# Shaping a nanobody against a Rhizobium DUF86 protein

The target is a DUF86 domain-containing protein from an unclassified Rhizobium, possibly one domain of it: MSASKAPLLRLRHIRDELDWILPTFHDVSFESFAADIVQIRAAERGLLIISEAAKALPIDMLDSYPQIEWHAVRSIGNLLRHEYERVEPRTLWRTVTVSLPRLSVVIDKMLADQAG

The starting nanobody (VHH): EVQLVESGGGLVQPGGSLRLSCAASGSFDINAIKAWYRQAPGKGRELVAGILDDGEIVYADSVKGRFTISRDNAKNTLYLQMNSLRPEDTAVYYCAFLDLGRSGRNRRDYWGQGTLVTVSS

Backbone model:
Amino acid sequence: MSASKAPLLRLRHIRDELDWILPTFHDVSFESFAADIVQIRAAERGLLIISEAAKALPIDMLDSYPQIEWHAVRSIGNLLRHEYERVEPRTLWRTVTVSLPRLSVVIDKMLADQAG
Amino acid sequence: EVQLVESGGGLVQPGGSLRLSCAASGSFDINAIKAWYRQAPGKGRELVAGILDDGEIVYADSVKGRFTISRDNAKNTLYLQMNSLRPEDTAVYYCAFLDLGRSGRNRRDYWGQGTLVTVSS
């Protein structure tokens, strides 16, 4: 039996990353994003952390929130680690400006369900 | 807590040189991204140069070959050597230390107050 509290901790890790990502990239154009390698690296790091935390969540929990494609969330970290398989900037930008706001809503619901 | 203080700005003629310094005090992650940004009047803030979390050095295309970023870890100081300055380099230059965090730890961004560089005849 694993050391229990882990799902709540993993959800909080995801929430922590979303808390800075969403306002950082709100209304950021692709051109501005692509021109700032520091912001690209920050986005990649944030996504890696989110992906790692999602890998540690119980599958039974994830099955209760099918509106999120959890396989994609869980696997993007592997792609980001591979030096010659870089995520294209437009895909990264779309992820942080469109996909992560949607994930944020579900993470908040998951956190509330864990408290209840 | 981290404090960043920029210095070295001033008025210089086109073709001249300036060296900006950013003194950091306090405790910060040695692997934080260290960068110079600039903001010209009426424009957004833009990246000039950075030392990334893996040590890679990057430059904006507009400054490549003219500007050199460096650091002195013993003095906790970041530098920007600016050569062959042009009027379009006129801006307030900001030092930034960007701690991207570890798993379960919040991101922390530290910014200086800026130093003005004016390139004019």
């Amino acid at each position: 039996m694993s050391a229990s509290k882990a799902p709540l901790l993993r959800l909080r890790h995801i929430r922590d990353e979303l808390d800075w990502i969403l306002p950082t990239f709100h209304d950021v154009s692709f051109e501005s994003f692509a021109a700032d390698i520091v912001q690209i690296r920050a986005a990649e790091r944030g996504l890696l952390i989110i992906s790692e935390a999602a890998k540690a969540l119980p599958i039974d929990m994830l099955d209760s929130y099918p509106q999120i494609e959890w396989h994609a969330v869980r696997s993007i970290g592997n792609l980001l680690r591979h030096e010659y398989e870089r995520v294209e900037p437009r895909t990264l930008w779309r992820t942080v400006t469109v996909s992560l706001p949607r994930l944020s809503v579900v993470i908040d619901k998951m956190l509330a369900d864990q408290a209840g | 807590e981290v404090q960043l203080v920029e210095s070295g700005g001033g008025l210089v003629q086109p073709g001249g040189s300036l060296r900006l310094s950013c003194a950091a005090s306090g405790s910060f992650d040695i692997n934080a991204i260290k960068a110079w940004y600039r903001q010209a009047p009426g424009k957004g803030r833009e990246l000039v140069a950075g030392i990334l979390d893996d040590g890679e050095i990057v430059y904006a295309d507009s400054v490549k070959g003219r500007f050199t970023i460096s650091r002195d870890n013993a003095k906790n100081t970041l530098y920007l050597q600016m050569n062959s300055l042009r009027p379009e380099d006129t801006a307030v230059y900001y030092c930034a230390f960007l701690d991207l965090g570890r798993s379960g730890r919040n991101r922390r961004d530290y910014w200086g107050q800026g130093t003005l560089v004016t390139v004019s005849s």

The site is mostly helical. It includes the target's nonpolar Trp20, Ile37, Val38 and Ala42, its basic Arg41 and Arg45, and its acidic Asp16 and Glu17, with Asp36 in a loop. Residues are numbered sequentially along each chain, not by an antibody scheme.

In the starting nanobody, framework Tyr37 hydrogen-bonds to target Asp36, while framework Leu47 and CDR1 Ile33 cover target Val38. From CDR2, Leu52, Asp54 and Glu56 meet target Arg41, and Val58 meets target Ile37. CDR3 reaches target Ala42, Arg45 and Trp20.

Every structure here, and every gain, loss or tie, is a computational estimate rather than a measurement. Each variant is built on and compared with the reference, the leading design at that point. All mutations are in the nanobody.

## Position 52 in CDR2

L52P is expected to bind about as well as the reference, which stays in place. Leucine rests against target Arg41, whereas proline meets target Ile37 in a shifted pose. Binder Glu56 loses its salt bridge to Arg41, but binder Asp54 finds one with target Arg86, and other nonpolar contacts are traded. The changes seem to cancel.

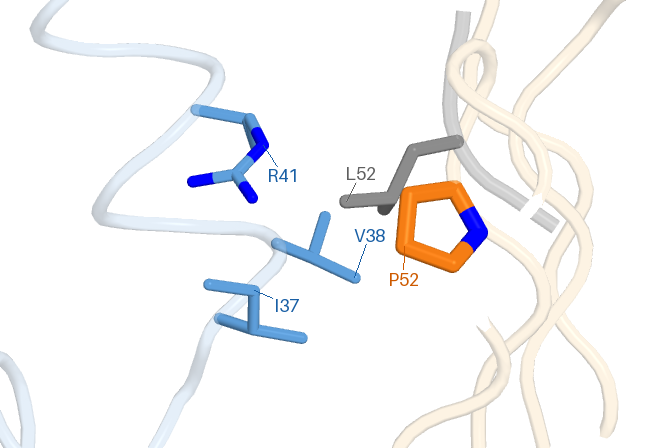
L52P near target Ile37, Val38 and Arg41, with the old side chain gray, the new one orange and target residues blue. Only one of the repeated predictions is pictured each time, with dashes for its possible hydrogen bonds; the text goes by what most predictions agree on, which may be fewer bonds.

L52E is expected to be a weaker binder. A glutamate might seem a natural partner for target Arg41, yet the model cannot place this variant reliably. Binder Asp54 and Glu56 already pair with that arginine, so another acid may add repulsion while removing a useful nonpolar surface.

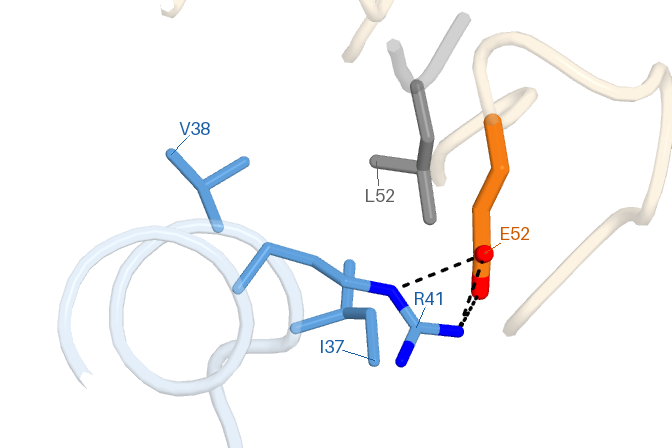
L52E beside target Ile37, Val38 and Arg41.

## Positions 106 and 107 in CDR3

N106P+R107K is favored by the calculation and becomes the reference. Asn106 only grazes target Asp16 and Arg107 lies against target Trp20, but neither replacement holds a lasting contact. Instead, binder Ile33 and Asp53 close in on target Arg41. The benefit may be indirect, perhaps from proline restricting the loop, though the two mutations cannot be separated.

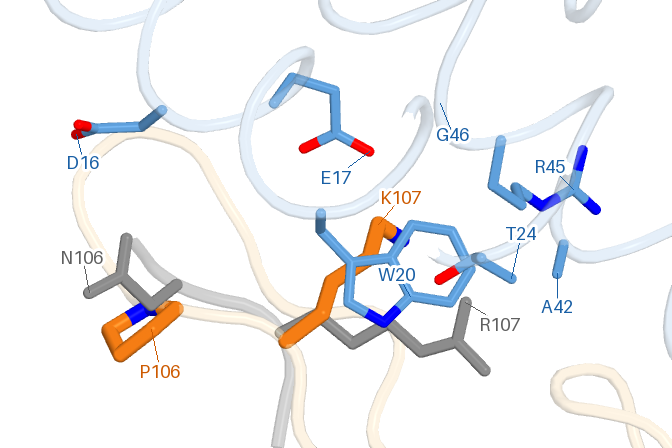
N106P+R107K with target residues including Asp16, Glu17, Trp20 and Arg45.

## Around target Arg41 and Arg45

D53Y+G104T is strongly disfavored by the calculation. In CDR2, Asp53 forms salt bridges with target Arg41 and Arg45; tyrosine still lies against both but cannot balance their charge. The pose shifts, and binder Ile33 and Asp54 lose their hold on Arg41. In CDR3, Gly104 brushes target Asp16 and threonine finds no stable partner. The lost charge is a plausible cause.

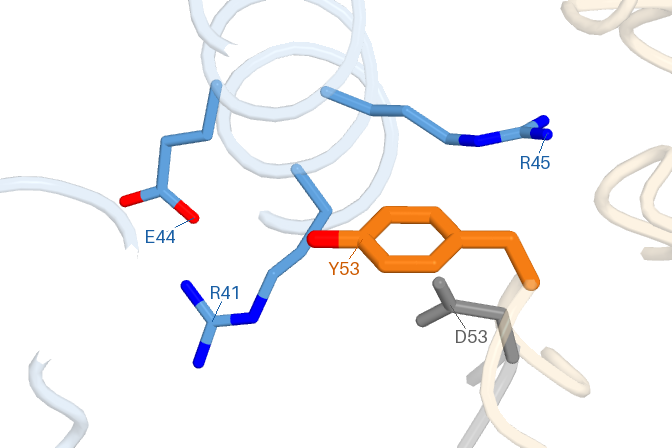
D53Y with target Arg41, Glu44 and Arg45.

L52A+V58A is expected to be a much weaker binder. Both alanines reach target Ile37, and Ala52 still meets target Arg41, but the nanobody moves. Framework Tyr37 and Leu47 lose packing against target Asp36 and Val38, respectively, and new contacts elsewhere do not compensate. Two methyl groups may be too small to support the original fit.

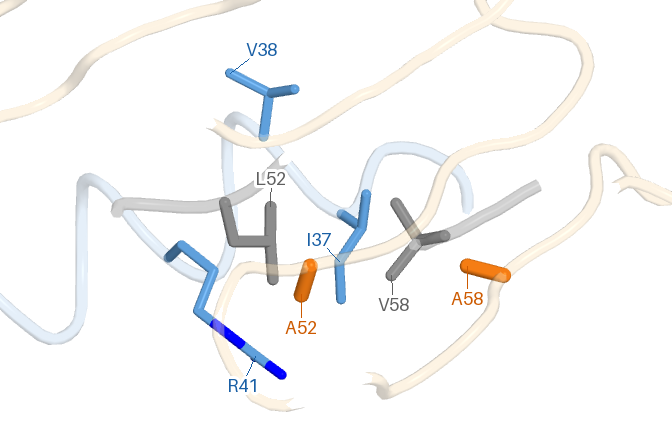
L52A+V58A near target Ile37, Val38 and Arg41.

With I33W+L52K, the prediction is a far weaker binder, with no dependable binding mode. Ile33 fits against target Val38 and Arg41, where tryptophan may be too bulky. Lysine replaces the leucine next to Arg41 with a like charge. Either could be responsible.

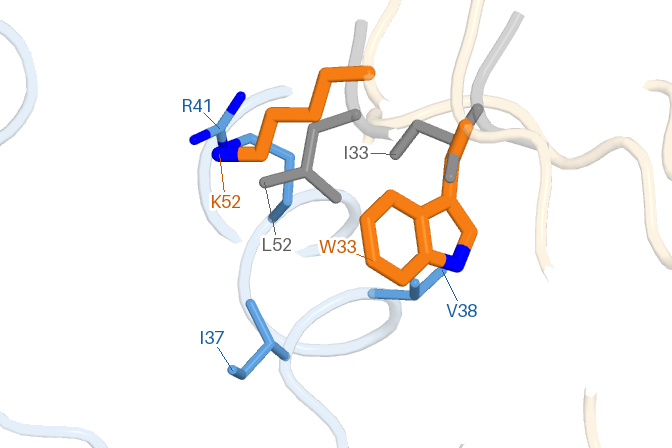
I33W+L52K laid onto the earlier design's pose, with target Ile37, Val38 and Arg41.

The calculation heavily disfavors L52H+G101P and settles on no clear orientation. Histidine puts a polar ring where leucine meets target Arg41. Gly101 in CDR3 only skims target Ile49, but proline restricts the backbone and removes its amide hydrogen, which could reshape the loop.

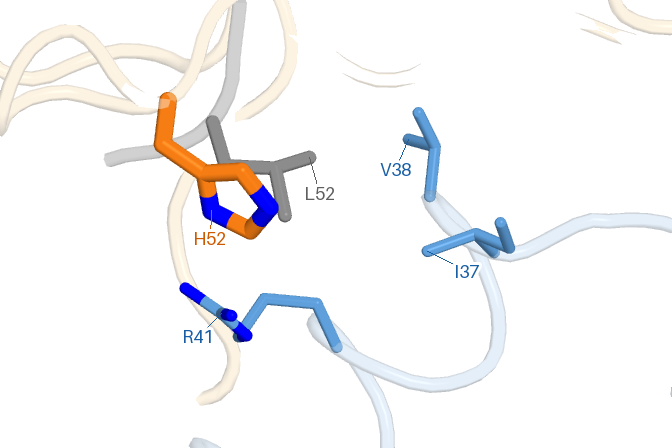
L52H laid onto the earlier design's pose, beside target Ile37, Val38 and Arg41.

D53E+D109A is also expected to bind far more weakly, and its placement is uncertain. Glutamate keeps the charge that Asp53 offers target Arg41 and Arg45, but carries it one carbon farther out. Alanine removes a CDR3 acid at the edge of target Trp20. Reach may matter at position 53, although this pair cannot prove it.

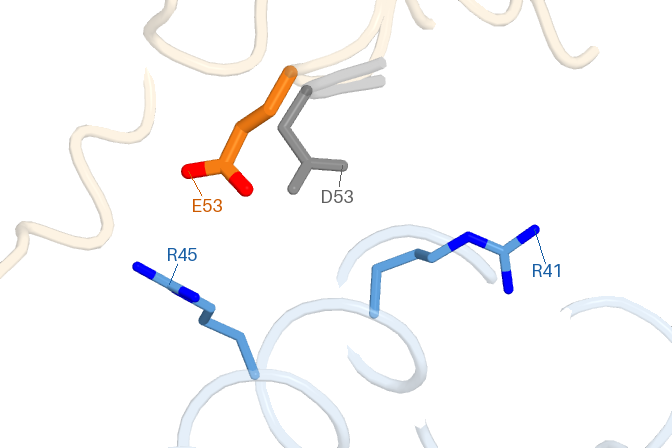
D53E with target Arg41 and Arg45.

For D54E+G101L, the calculation is sharply unfavorable and yields no trustworthy complex. The first mutation lengthens an acid that pairs with target Arg41. The second adds bulk at a glycine that hardly reaches target Ile49. Both mutations tried at position 101 replace a flexible residue, but each has a companion that could explain the loss.

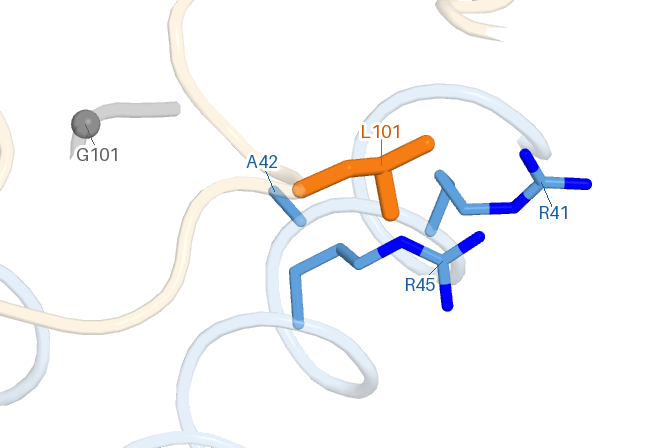
G101L laid onto the earlier design's pose, near target Arg41, Ala42 and Arg45.

E56Q+L100Q is expected to be a much weaker binder, with no well-defined docking position. Glutamine cannot reproduce the salt bridge from Glu56 to target Arg41. At position 100, it puts a polar amide where leucine covers target Ala42 and Arg45. Ionic and nonpolar contacts are probably weakened together.

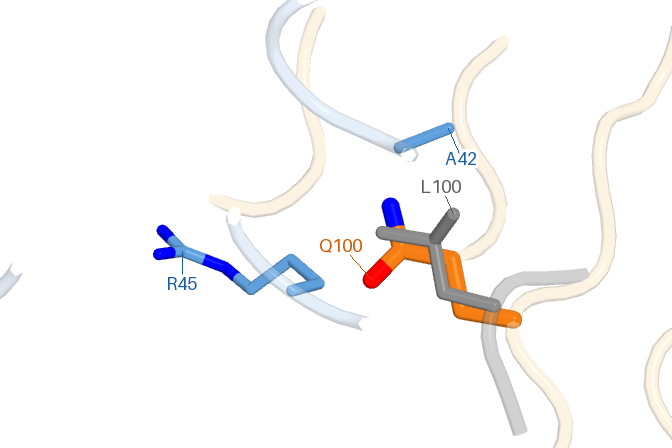
L100Q laid onto the earlier design's pose, with target Ala42 and Arg45.

## The rim of the interface and CDR2

A35G+S103D is strongly disfavored, and the model finds no convincing fit. Ala35 in CDR1 just reaches target Val38, and Ser103 in CDR3 just reaches target His13. Such faint contacts do not explain the result, though glycine may loosen the nanobody's own structure.

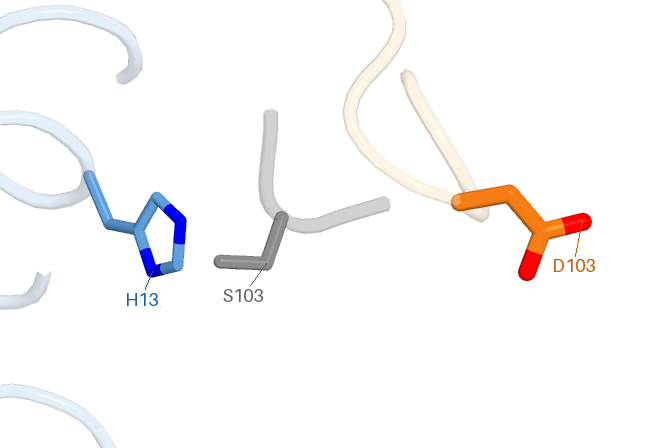
S103D laid onto the earlier design's pose, near target His13.

D53S on its own is expected to be a far weaker binder, without a reliable pose. Serine is small and polar but cannot form the aspartate's salt bridges to target Arg41 and Arg45. This mutation isolates position 53 and shows how much the current reference depends on Asp53, probably through its charge and geometry.

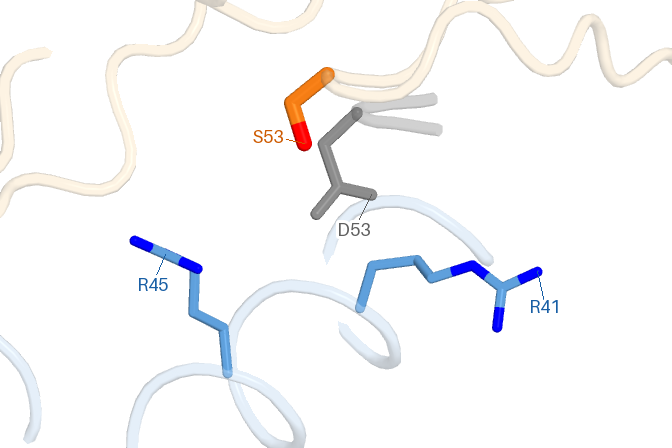
D53S with target Arg41 and Arg45.

The calculation weighs heavily against A35G+G104N, leaving the complex unresolved. Again the original residues make only glancing contact, Ala35 with target Val38 and Gly104 with target Asp16. A35G has now appeared in two poor variants, but so has a replacement of Gly104, and neither is isolated.

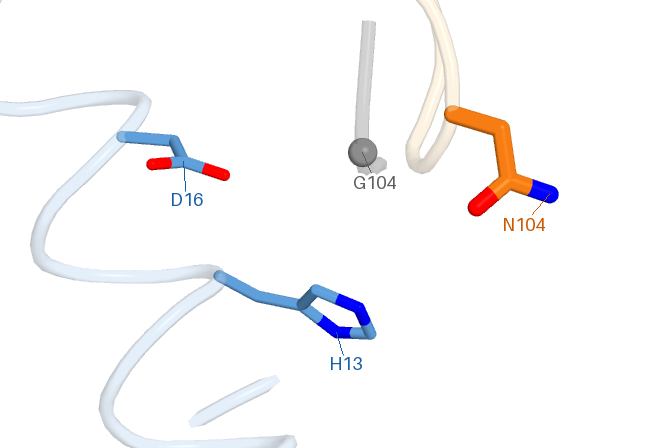
G104N near target His13 and Asp16.

D53E+V58L is expected to bind much more weakly, and no dependable pose emerges. Each side chain keeps its character and grows by one carbon, the acid facing target Arg41 and Arg45 and the nonpolar residue facing target Ile37. Together with the earlier D53E variant, this suggests that charge alone is not enough at position 53.

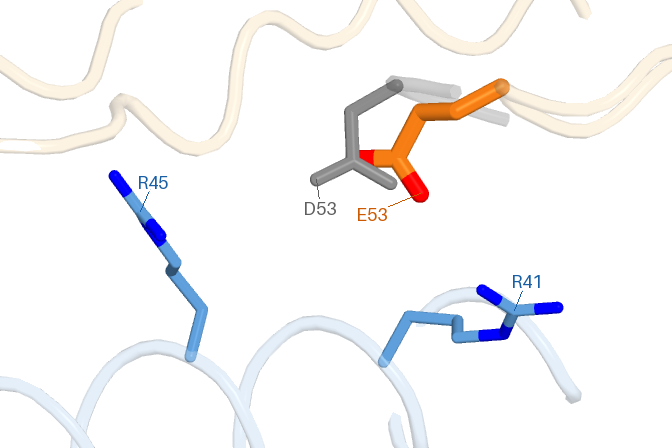
D53E with target Arg41 and Arg45.

L52Y+S103Q is strongly disfavored too, with its orientation left in doubt. Tyrosine brings a large ring to leucine's place against target Arg41, and glutamine lengthens a residue that skims target His13. Crowding at position 52 is a reasonable guess, since only compact, nonpolar proline has matched leucine there.

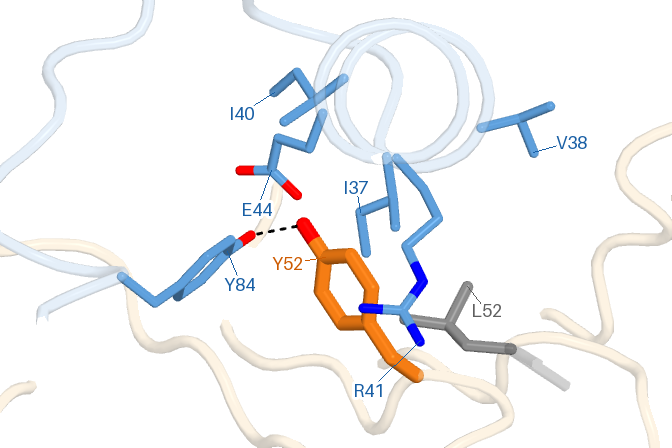
L52Y among target residues including Ile37, Arg41, Glu44 and Tyr84.

A35M+K107R is expected to be a far weaker binder and cannot be placed with confidence. Methionine is much longer than the alanine bordering target Val38, while arginine replaces a lysine with no lasting target contact. Because the starting design accommodates Arg107, suspicion falls more on Met35, though the arginine now has a different neighbour in Pro106.

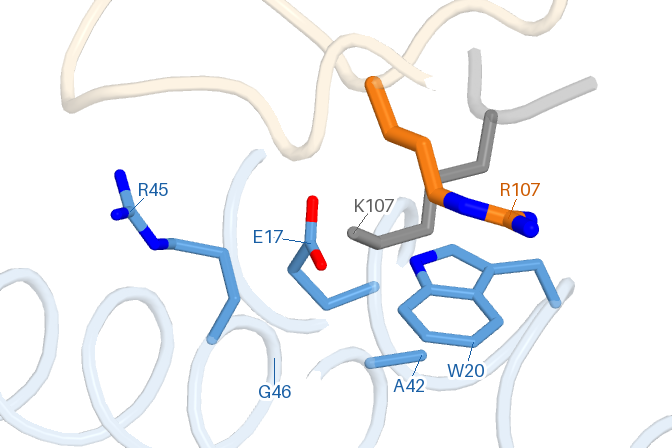
K107R with target residues including Glu17, Trp20 and Arg45.

## CDR3 and the surface around target Trp20

K107V is expected to be a stronger binder and becomes the reference. Where lysine holds no lasting contact, valine nestles against target Glu17, Trp20 and Arg45 and makes a backbone hydrogen bond to Glu17. Binder Leu98 also gains contact with target Trp20 and Ala42. A short, branched side chain seems to let CDR3 sit closer.

There is a trade in CDR2: Leu52 moves from target Arg41 to Ile37, and Asp53 gives up its packing against Arg41 and its salt bridge to target Arg45.

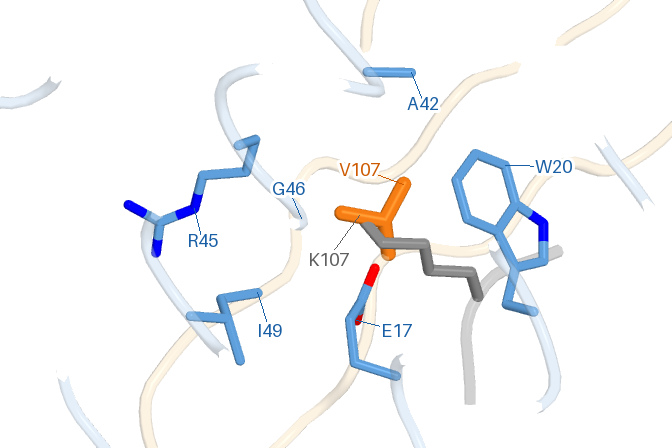
K107V with target residues including Glu17, Trp20, Ala42 and Arg45.

The calculation favors L98Y+R102Y, which takes over as the reference. Tyr98 keeps leucine's contacts with target Trp20 and Ala42 and extends to target Val38. Arg102 only grazes target Arg45, a like charge, whereas Tyr102 lies against it. Binder Leu100 also settles against Ala42. Fuller packing and less repulsion may both help, and neither mutation can claim the gain alone.

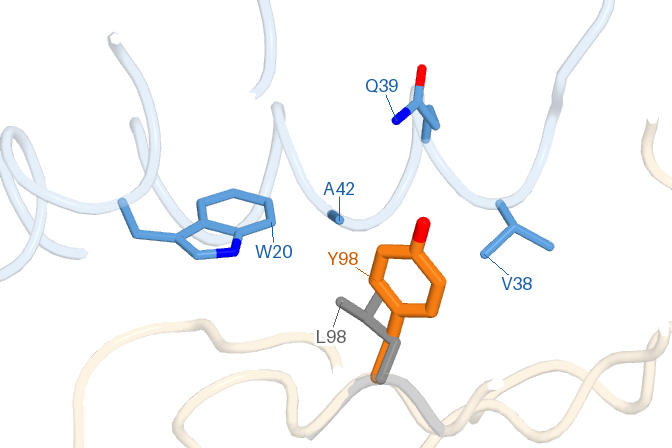
L98Y with target Trp20, Val38, Gln39 and Ala42.

Y98G+D109T is expected to be a much weaker binder. Glycine gives up the ring spanning target Trp20, Val38 and Ala42, keeping only a trace of contact with Val38. Asp109 hydrogen-bonds to Trp20, but threonine meets target Asp36 and Val38 in a shifted pose, and framework Tyr37 loses its bond to Asp36. Releasing Trp20 at both positions probably lets the nanobody slide.

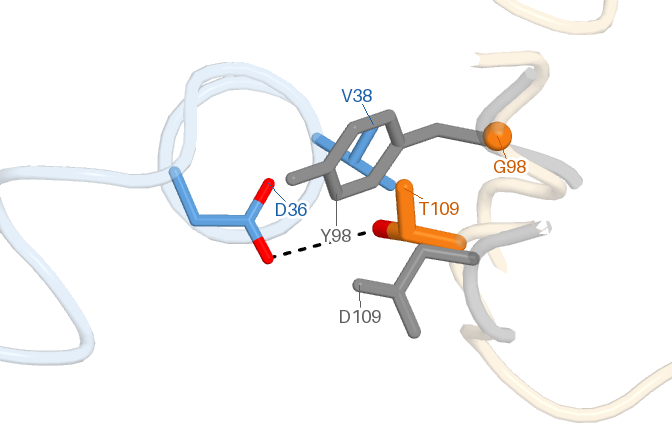
Y98G+D109T near target Asp36 and Val38, with the old binder laid onto the new pose.

## What this target wants from a binder

The best design overall carries L98Y+R102Y+N106P+R107V, all in CDR3. It has a confidently modelled interface and is expected to be a far stronger binder than the starting nanobody.

Its sequence: EVQLVESGGGLVQPGGSLRLSCAASGSFDINAIKAWYRQAPGKGRELVAGILDDGEIVYADSVKGRFTISRDNAKNTLYLQMNSLRPEDTAVYYCAFYDLGYSGRPVRDYWGQGTLVTVSS

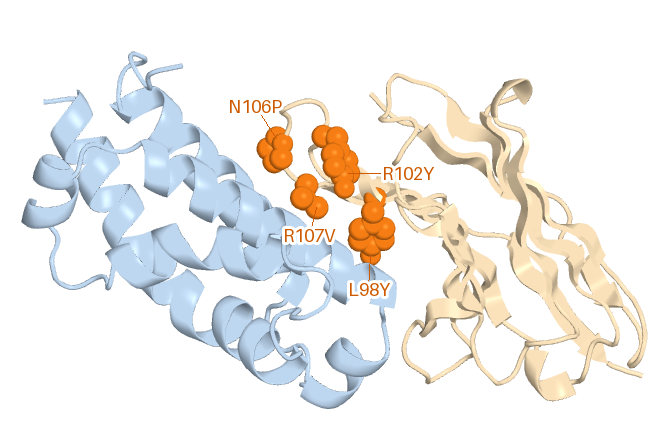
The whole final complex, with the target pale blue, the binder pale orange and side chains that differ from the start as orange spheres.

The predictions favor close nonpolar packing around target Trp20, Ala42 and Arg45. In the binder, that means aromatic Tyr98 and Tyr102, aliphatic Leu100 and compact Val107, with Asp109 hydrogen-bonding to Trp20. Valine at 107 is the one gain traced to a single mutation.

They also favor acids facing target Arg41, namely binder Asp53, which no tested substitute matches, and Glu56. Modest nonpolar side chains at binder positions 33, 47, 52 and 58 cover target Ile37 and Val38, while framework Tyr37 holds target Asp36.

The calculations argue against replacing Asp53 or putting an acid at binder position 52. With less certainty, since these mutations come in pairs, they discourage lysine or bulky rings at 52, resizing positions 33, 35 and 58, replacing Gly101 or Gly104, and removing the side chains that grip target Trp20.